Student: The target is a uracil-DNA glycosylase-like domain-containing protein from Mesorhizobium.

Target sequence: MDAAEVIVEAIRQIPSGSGLFNHYESYEAACEDADAPKLRRHNLGLYVRSFIERQPADLWIAEAPSRYGARWSGVPFTHQGNLKEMAEMLGLPNSFAVPTRDPESGASRTSLAIWEIFPRPMPLLWNVVMLHPFKLRNGQIRNAETTREHHELCRESLTLVLDTFRPKRIIAIGSVSAKALGRMGVPVRQVAHPRRNRHHLFWADMKKLGIGRSCSPF

Starting minibinder: EEETPEEEEKFQKILEEVLELMRKIEEEEEKSDEEDEDDNKEINRYLAIIIKQLRGLNKSQLKRVIKALKKNFPGSPDAKYVIFFAKFFIDLRN

Computed backbone of the complex, before any changes:
Amino acid sequence: MDAAEVIVEAIRQIPSGSGLFNHYESYEAACEDADAPKLRRHNLGLYVRSFIERQPADLWIAEAPSRYGARWSGVPFTHQGNLKEMAEMLGLPNSFAVPTRDPESGASRTSLAIWEIFPRPMPLLWNVVMLHPFKLRNGQIRNAETTREHHELCRESLTLVLDTFRPKRIIAIGSVSAKALGRMGVPVRQVAHPRRNRHHLFWADMKKLGIGRSCSPF
Amino acid sequence: EEETPEEEEKFQKILEEVLELMRKIEEEEEKSDEEDEDDNKEINRYLAIIIKQLRGLNKSQLKRVIKALKKNFPGSPDAKYVIFFAKFFIDLRN
């Protein structure tokens, strides 16, 4: 197996449970077919492989995928409606599959804020927890915060990514990702999470790091 | 720069849609409890549509959108979020 396949397999093997849904192994039959996890693994493999060839200097890493984006596509920070644009940015036209027939509309707030500023060359985008952390509220699946147990379950796959890419700079988006990497002894540059009320802080932090100077509105 | 009547009509339709989606966002905010911002998929969907529409506008049109949002939604946190993207797209046009 090449390095991309090794990483994807490490993620596939992480057990669902304890408030984690492994969308690279399991599927929701109400809105997608049984092959959806295989299509998400295909997508992640292409994504990782394209970055192995690029040797990115930067890694941008957030906490976890949202139920309204990467949970469905399998591609970090990318909802299914943006898969064609992501493929173009990566030089992979027509390569990503669309895993679910009934994609959730919208995007996560993180992906909305970041999508418009992708520098050239693109950074590797990742999550500390590559599975979907969830809770039930009134019988409905909602996003949940990750736990230390979740971080430990994903530690091996994250270590494989760090060893494979050896990025010169790791930008932790938000305090949860920064703390998780800190516990691993990994030096990072923390930026404010681009939540609705903190998008200005996110951009200011990125500008101080030399990212998006020509793209920053402020 | 001056726009043709056809370009102006197209812009007015986009502006009307942005303002209508903003009204729907404000209605959804009034109905929902304070929660994780990603838990309201309708608000996220409306925001994504608005941002995509703004990406296609020129600097003059974006300034007009900002003015309309400040007029129609003074003090709205969601309008401030949309205005941030409009200003970001203006900067990209430079």
């Amino acid at each position: 197996m090449d390095a991309a396949e090794v990483i994807v397999e490490a993620i596939r093997q992480i057990p669902s449970g304890s408030g984690l849904f492994n969308h690279y192994e399991s599927y929701e039959a109400a809105c997608e077919d049984a092959d959806a996890p295989k299509l998400r693994r295909h997508n992640l493999g292409l994504y990782v492989r394209s970055f192995i060839e690029r040797q990115p200097a930067d890694l941008w890493i957030a906490e976890a995928p949202s139920r309204y984006g990467a949970r469905w596509s399998g591609v970090p920070f990318t909802h299914q409606g943006n898969l064609k644009e992501m493929a173009e940015m990566l030089g992979l036209p027509n390569s990503f599959a669309v895993p679910t027939r009934d994609p959730e509309s919208g995007a996560s707030r993180t992906s909305l804020a970041i999508w418009e500023i992708f520098p050239r060359p693109m950074p590797l985008l990742w999550n500390v927890v590559m599975l979907h952390p969830f809770k039930l509220r009134n019988g409905q699946i909602r996003n949940a915060e990750t736990t230390r147990e979740h971080h430990e379950l994903c530690r091996e796959s994250l270590t494989l990514v760090l060893d494979t890419f050896r990025p010169k700079r790791i930008i932790a988006i938000g305090s949860v990702s920064a703390k998780a990497l800190g516990r691993m002894g990994v030096p990072v540059r923390q930026v404010a999470h681009p939540r609705r009320n903190r998008h200005h802080l996110f951009w200011a932090d990125m500008k101080k790091l030399g990212i998006g100077r020509s793209c920053s509105p402020f | 720069e001056e726009e043709t009547p056809e370009e102006e009509e197209k812009f007015q339709k986009i502006l009307e849609e942005v303002l209508e989606l903003m009204r729907k966002i404000e209605e959804e905010e009034e109905k929902s409890d304070e929660e994780d911002e990603d838990d309201n998929k309708e608000i996220n969907r409306y925001l994504a549509i608005i941002i995509k529409q703004l990406r296609g506008l020129n600097k003059s049109q974006l300034k007009r959108v900002i003015k309309a949002l400040k007029k129609n939604f003074p003090g709205s946190p969601d309008a401030k979020y949309v205005i941030f993207f409009a200003k970001f797209f203006i900067d990209l046009r430079n």

All structures and outcomes here are computed predictions, not laboratory measurements.

The first design changes the binder's N to Y at position 58, Y to W at position 81 and F to Y at position 88. What happens?

Tutor: N58 has no steady target contact. On binder helix 4, Y81 rests against target H199, and F88 against target E116, I117 and W203. The changes are predicted to stabilize the complex, making this the parent sequence. W81 adds target R109 and L112, while Y88 hydrogen bonds to target E116's backbone. The larger ring and new hydroxyl may both help, but their effects cannot be separated.

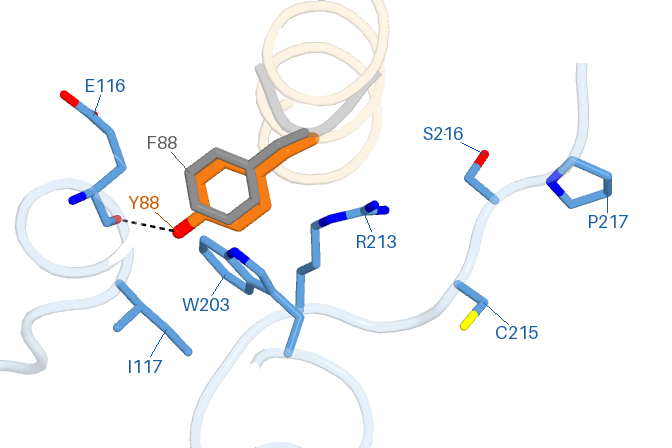
F to Y at position 88 near target E116 and W203, with the old side chain gray, the new orange and target residues blue. These views use one predicted model apiece and draw its polar contacts as dashes; the text counts only contacts that most of the models share.

Student: What about E to K at position 42?

Tutor: E42, on helix 2, has no lasting partner on the target. Reversing its charge is predicted to destabilize the complex. K42 finds no partner either, so direct contacts don't explain this.

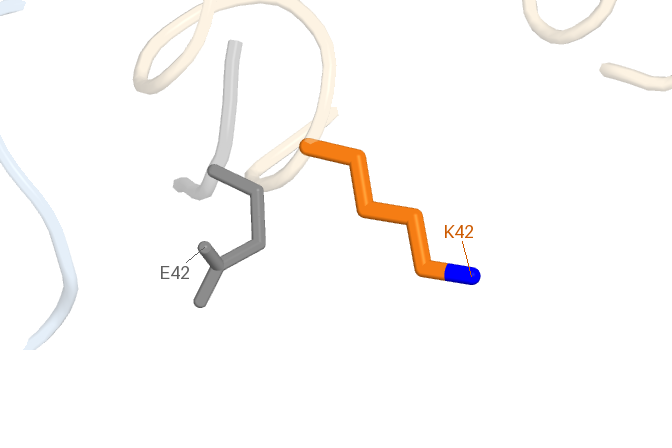
E to K at position 42, with no target residue close enough to draw.

Student: And F to K at position 84?

Tutor: F84, on helix 4, lies against target H199, H200 and W203. Lysine is predicted to stabilize the complex greatly, and it joins the parent sequence. K84 keeps both histidine contacts and hydrogen bonds to target N197's side chain and backbone; binder P77 and W81 also engage that asparagine. This site probably suits a flexible chain whose tip donates hydrogen bonds.

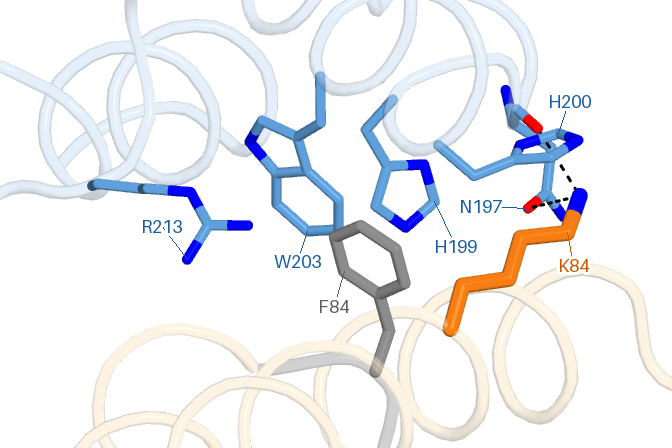
F to K at position 84 near target N197, H199 and H200.

Student: Next door, what does F to S at position 85 do?

Tutor: F85 nestles among target L112, A113, E116, H199 and W203. The change is predicted to destabilize the complex. S85 hydrogen bonds to target H199 and still touches W203, but that apparently cannot replace the ring's broad packing.

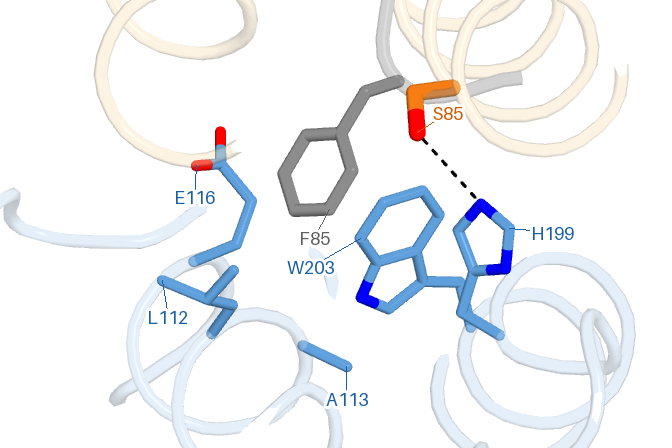
F to S at position 85 near target L112, H199 and W203.

Student: How about E to Q at position 37, D to N at position 38 and I to L at position 43?

Tutor: In the binder's acidic loop, E37 contacts target R109 and R195 and hydrogen bonds to R196's backbone. Binder D38 touches target S108 and hydrogen bonds to T110 and R109's backbone. I43, on binder helix 2, only grazes target R109. This design is predicted to destabilize the complex. Q37 loses steady contact, and N38 and L43 merely brush the target. Since the amides preserve shape, losing negative charge beside the target's arginines is a plausible cause.

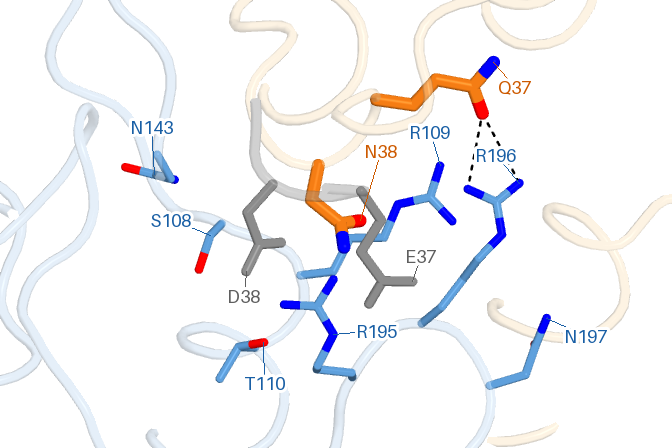
E to Q at position 37 and D to N at position 38 near target R109, T110 and R195.

Student: What follows from D to S at position 36, D to H at position 38 and R to M at position 93?

Tutor: Loop residue D36 forms a salt bridge with target R195 and a hydrogen bond with N143. Binder D38 holds target S108 through T110, while R93, on binder helix 4, has no steady contact. The combination is predicted to destabilize the complex severely. The binder cannot be placed reliably, perhaps because two loop carboxylates are gone.

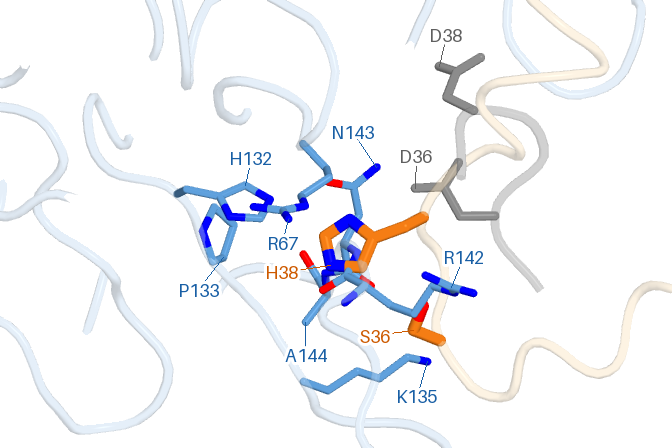
D to S at position 36 and D to H at position 38, overlaid on the parent's pose near target R142 and N143.

Student: And D to N at position 38, N to F at position 44 and K to Y at position 84?

Tutor: D38 hydrogen bonds to target R109 and T110, N44 on binder helix 2 touches target G106, and binder K84 bonds to target N197. These changes are predicted to destabilize the complex greatly. No trustworthy arrangement emerges. Lost polar contacts and added bulk could each contribute.

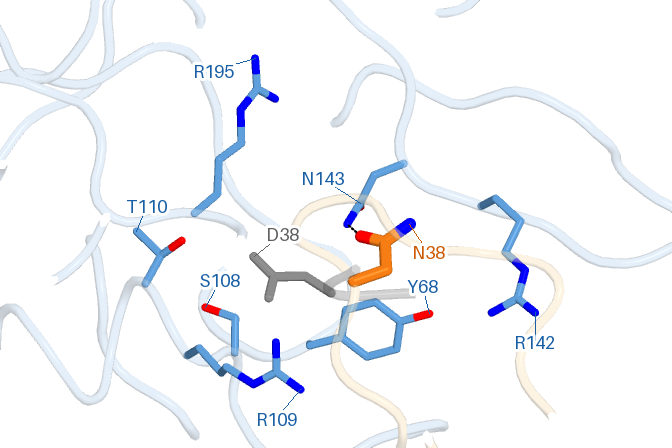
D to N at position 38 near target S108, R109 and T110.

Student: What does N to Y at position 44 do alone?

Tutor: N44 sits against G106 in a target loop. Tyrosine is predicted to destabilize the complex sharply. Y44 hydrogen bonds to target H79 and meets A107, S108 and L112, but binder E37 and D38 lose contacts. The ring seems to gain its partners at the acidic loop's expense.

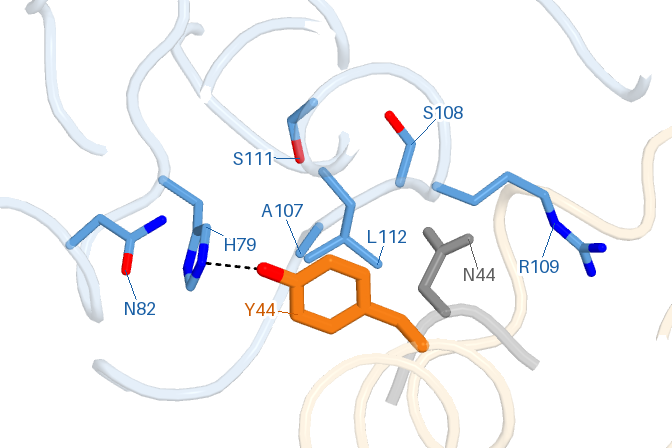
N to Y at position 44 near target H79, A107, S108 and L112.

Student: How do D to A at position 38, L to F at position 47 and R to Q at position 55 fare?

Tutor: D38 grips target S108 through T110. On binder helix 2, L47 leans on target R109, and R55 forms a salt bridge with target E116. The design is predicted to destabilize the complex severely. Its placement is uncertain, so blaming the lost hydrogen bonds and ion pair is only an inference.

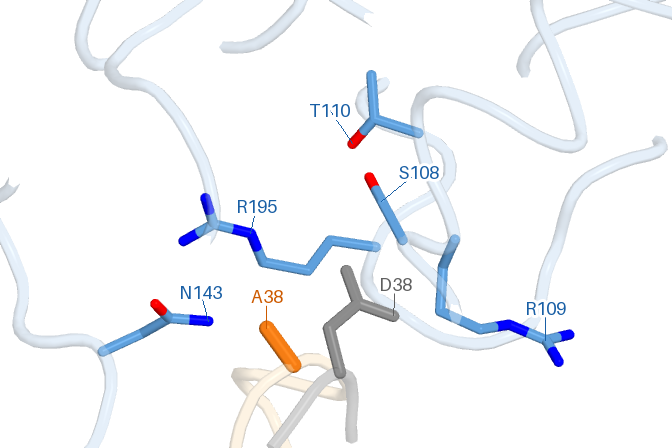
D to A at position 38 near target S108, R109 and T110.

Student: What about D to L at position 39?

Tutor: Loop residue D39 lies against target R142 and N143, hydrogen bonding to the latter's backbone and side chain. This change alone is predicted to destabilize the complex greatly, leaving no dependable pose. Leucine's side chain cannot accept hydrogen bonds, which probably matters here.

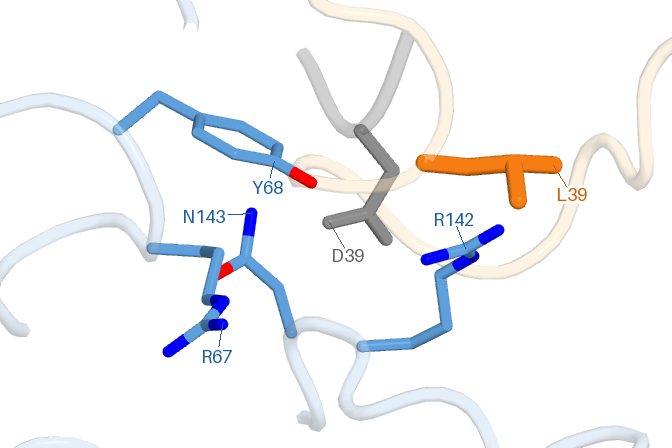
D to L at position 39, overlaid on the parent's pose near target Y68, R142 and N143.

Student: And E to Y at position 29?

Tutor: E29, on helix 1, just skims target R109. The change is predicted to destabilize the complex. Y29 makes no steady contact, and some longer-range attraction to the target's arginines may be lost.

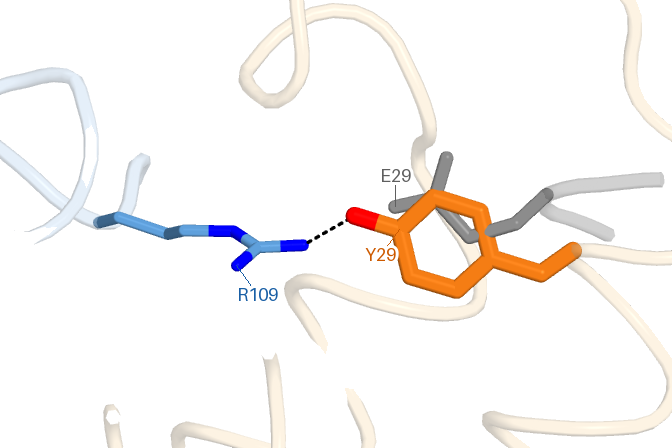
E to Y at position 29 near target R109.

Student: What happens with N to W at position 44?

Tutor: The parent's small N44 touches target G106. Tryptophan is predicted to destabilize the complex severely. The binder's position becomes unclear; as with tyrosine, a large ring probably fits poorly.

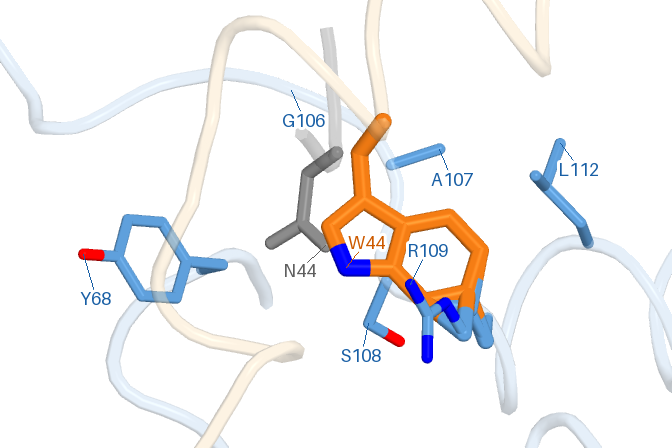
N to W at position 44 near target G106, A107 and S108.

Student: How about D to E at position 39, K to E at position 41 and W to Y at position 81?

Tutor: D39 bonds to target N143, and K41, on binder helix 2, meets target Y68 and S105. Binder W81 spans target R109, L112, N197 and H199. Together the changes are predicted to destabilize the complex greatly. Without a reliable structure, the longer acid, reversed charge and smaller ring all remain possible causes.

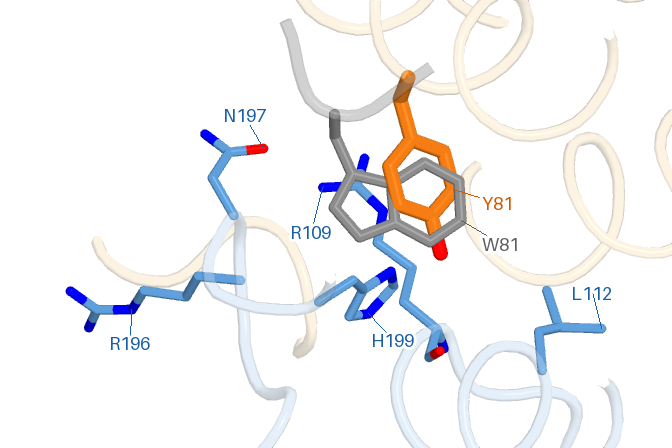
W to Y at position 81 near target R109, L112 and H199.

Student: And D to V at position 38, K to P at position 41 and D to E at position 78?

Tutor: D38 bonds to target R109 and T110, and binder K41 touches target Y68 and S105. D78, on binder helix 4, forms a salt bridge with target R109. This design is predicted to destabilize the complex. P41 and E78 keep those partners, whereas V38 makes only glancing contact. Its lost hydrogen bonds may be responsible, though proline could also disturb helix 2.

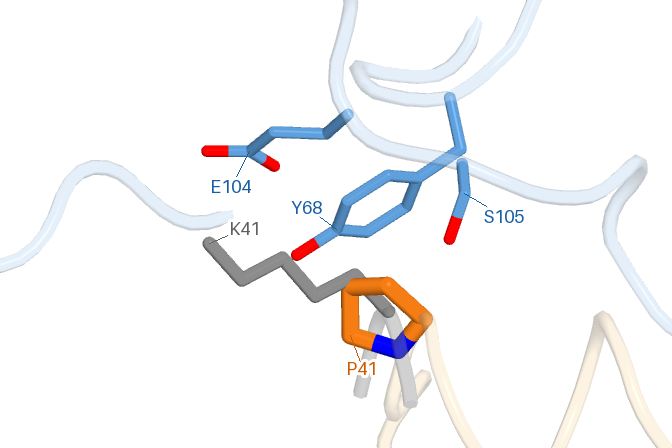
K to P at position 41 near target Y68, E104 and S105.

Student: What of D to F at position 39, K to R at position 41 and K to P at position 84?

Tutor: D39 and K84 hydrogen bond to target N143 and N197 respectively, while binder K41 rests on target Y68 and S105. The changes are predicted to destabilize the complex. F39 meets target Y68, R41 forms a salt bridge with target D102, and P84 retains only target H199. The new contacts may partly offset the lost hydrogen bonds, since the setback is milder than with leucine at 39 alone.

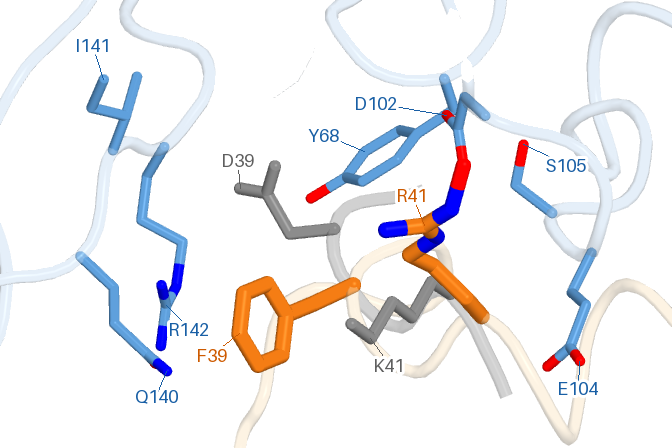
D to F at position 39 and K to R at position 41 near target Y68, D102 and R142.

Student: Which design comes out best overall?

Tutor: The one carrying N to Y at position 58, Y to W at position 81, F to K at position 84 and F to Y at position 88. Relative to the start, this set is predicted to stabilize the complex greatly.

Final sequence: EEETPEEEEKFQKILEEVLELMRKIEEEEEKSDEEDEDDNKEINRYLAIIIKQLRGLYKSQLKRVIKALKKNFPGSPDAKWVIKFAKYFIDLRN

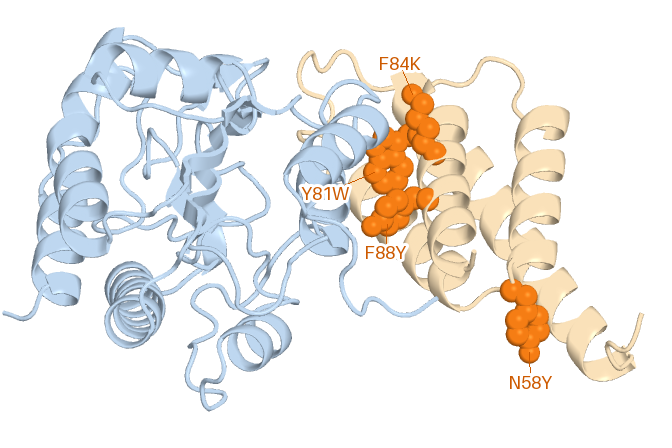
The final complex, with the target pale blue, the binder pale orange and side chains differing from the start as orange spheres.

Student: So what does this target want from a binder?

Tutor: The predictions favor an acidic binder loop facing the target's arginines, especially aspartates at 38 and 39 that hydrogen bond to target T110 and N143. Of those two, only 39 is changed in isolation.

On binder helix 4, they favor lysine at 84 reaching target N197, and phenylalanine at 85 against target L112 and W203. Binder W81 and Y88 extend the aromatic surface, though their support comes from a combined change.

They disfavor stripping the loop's acids, putting large rings at 44, shrinking 85 to serine, and replacing the glutamates at 29 and 42 with tyrosine and lysine respectively.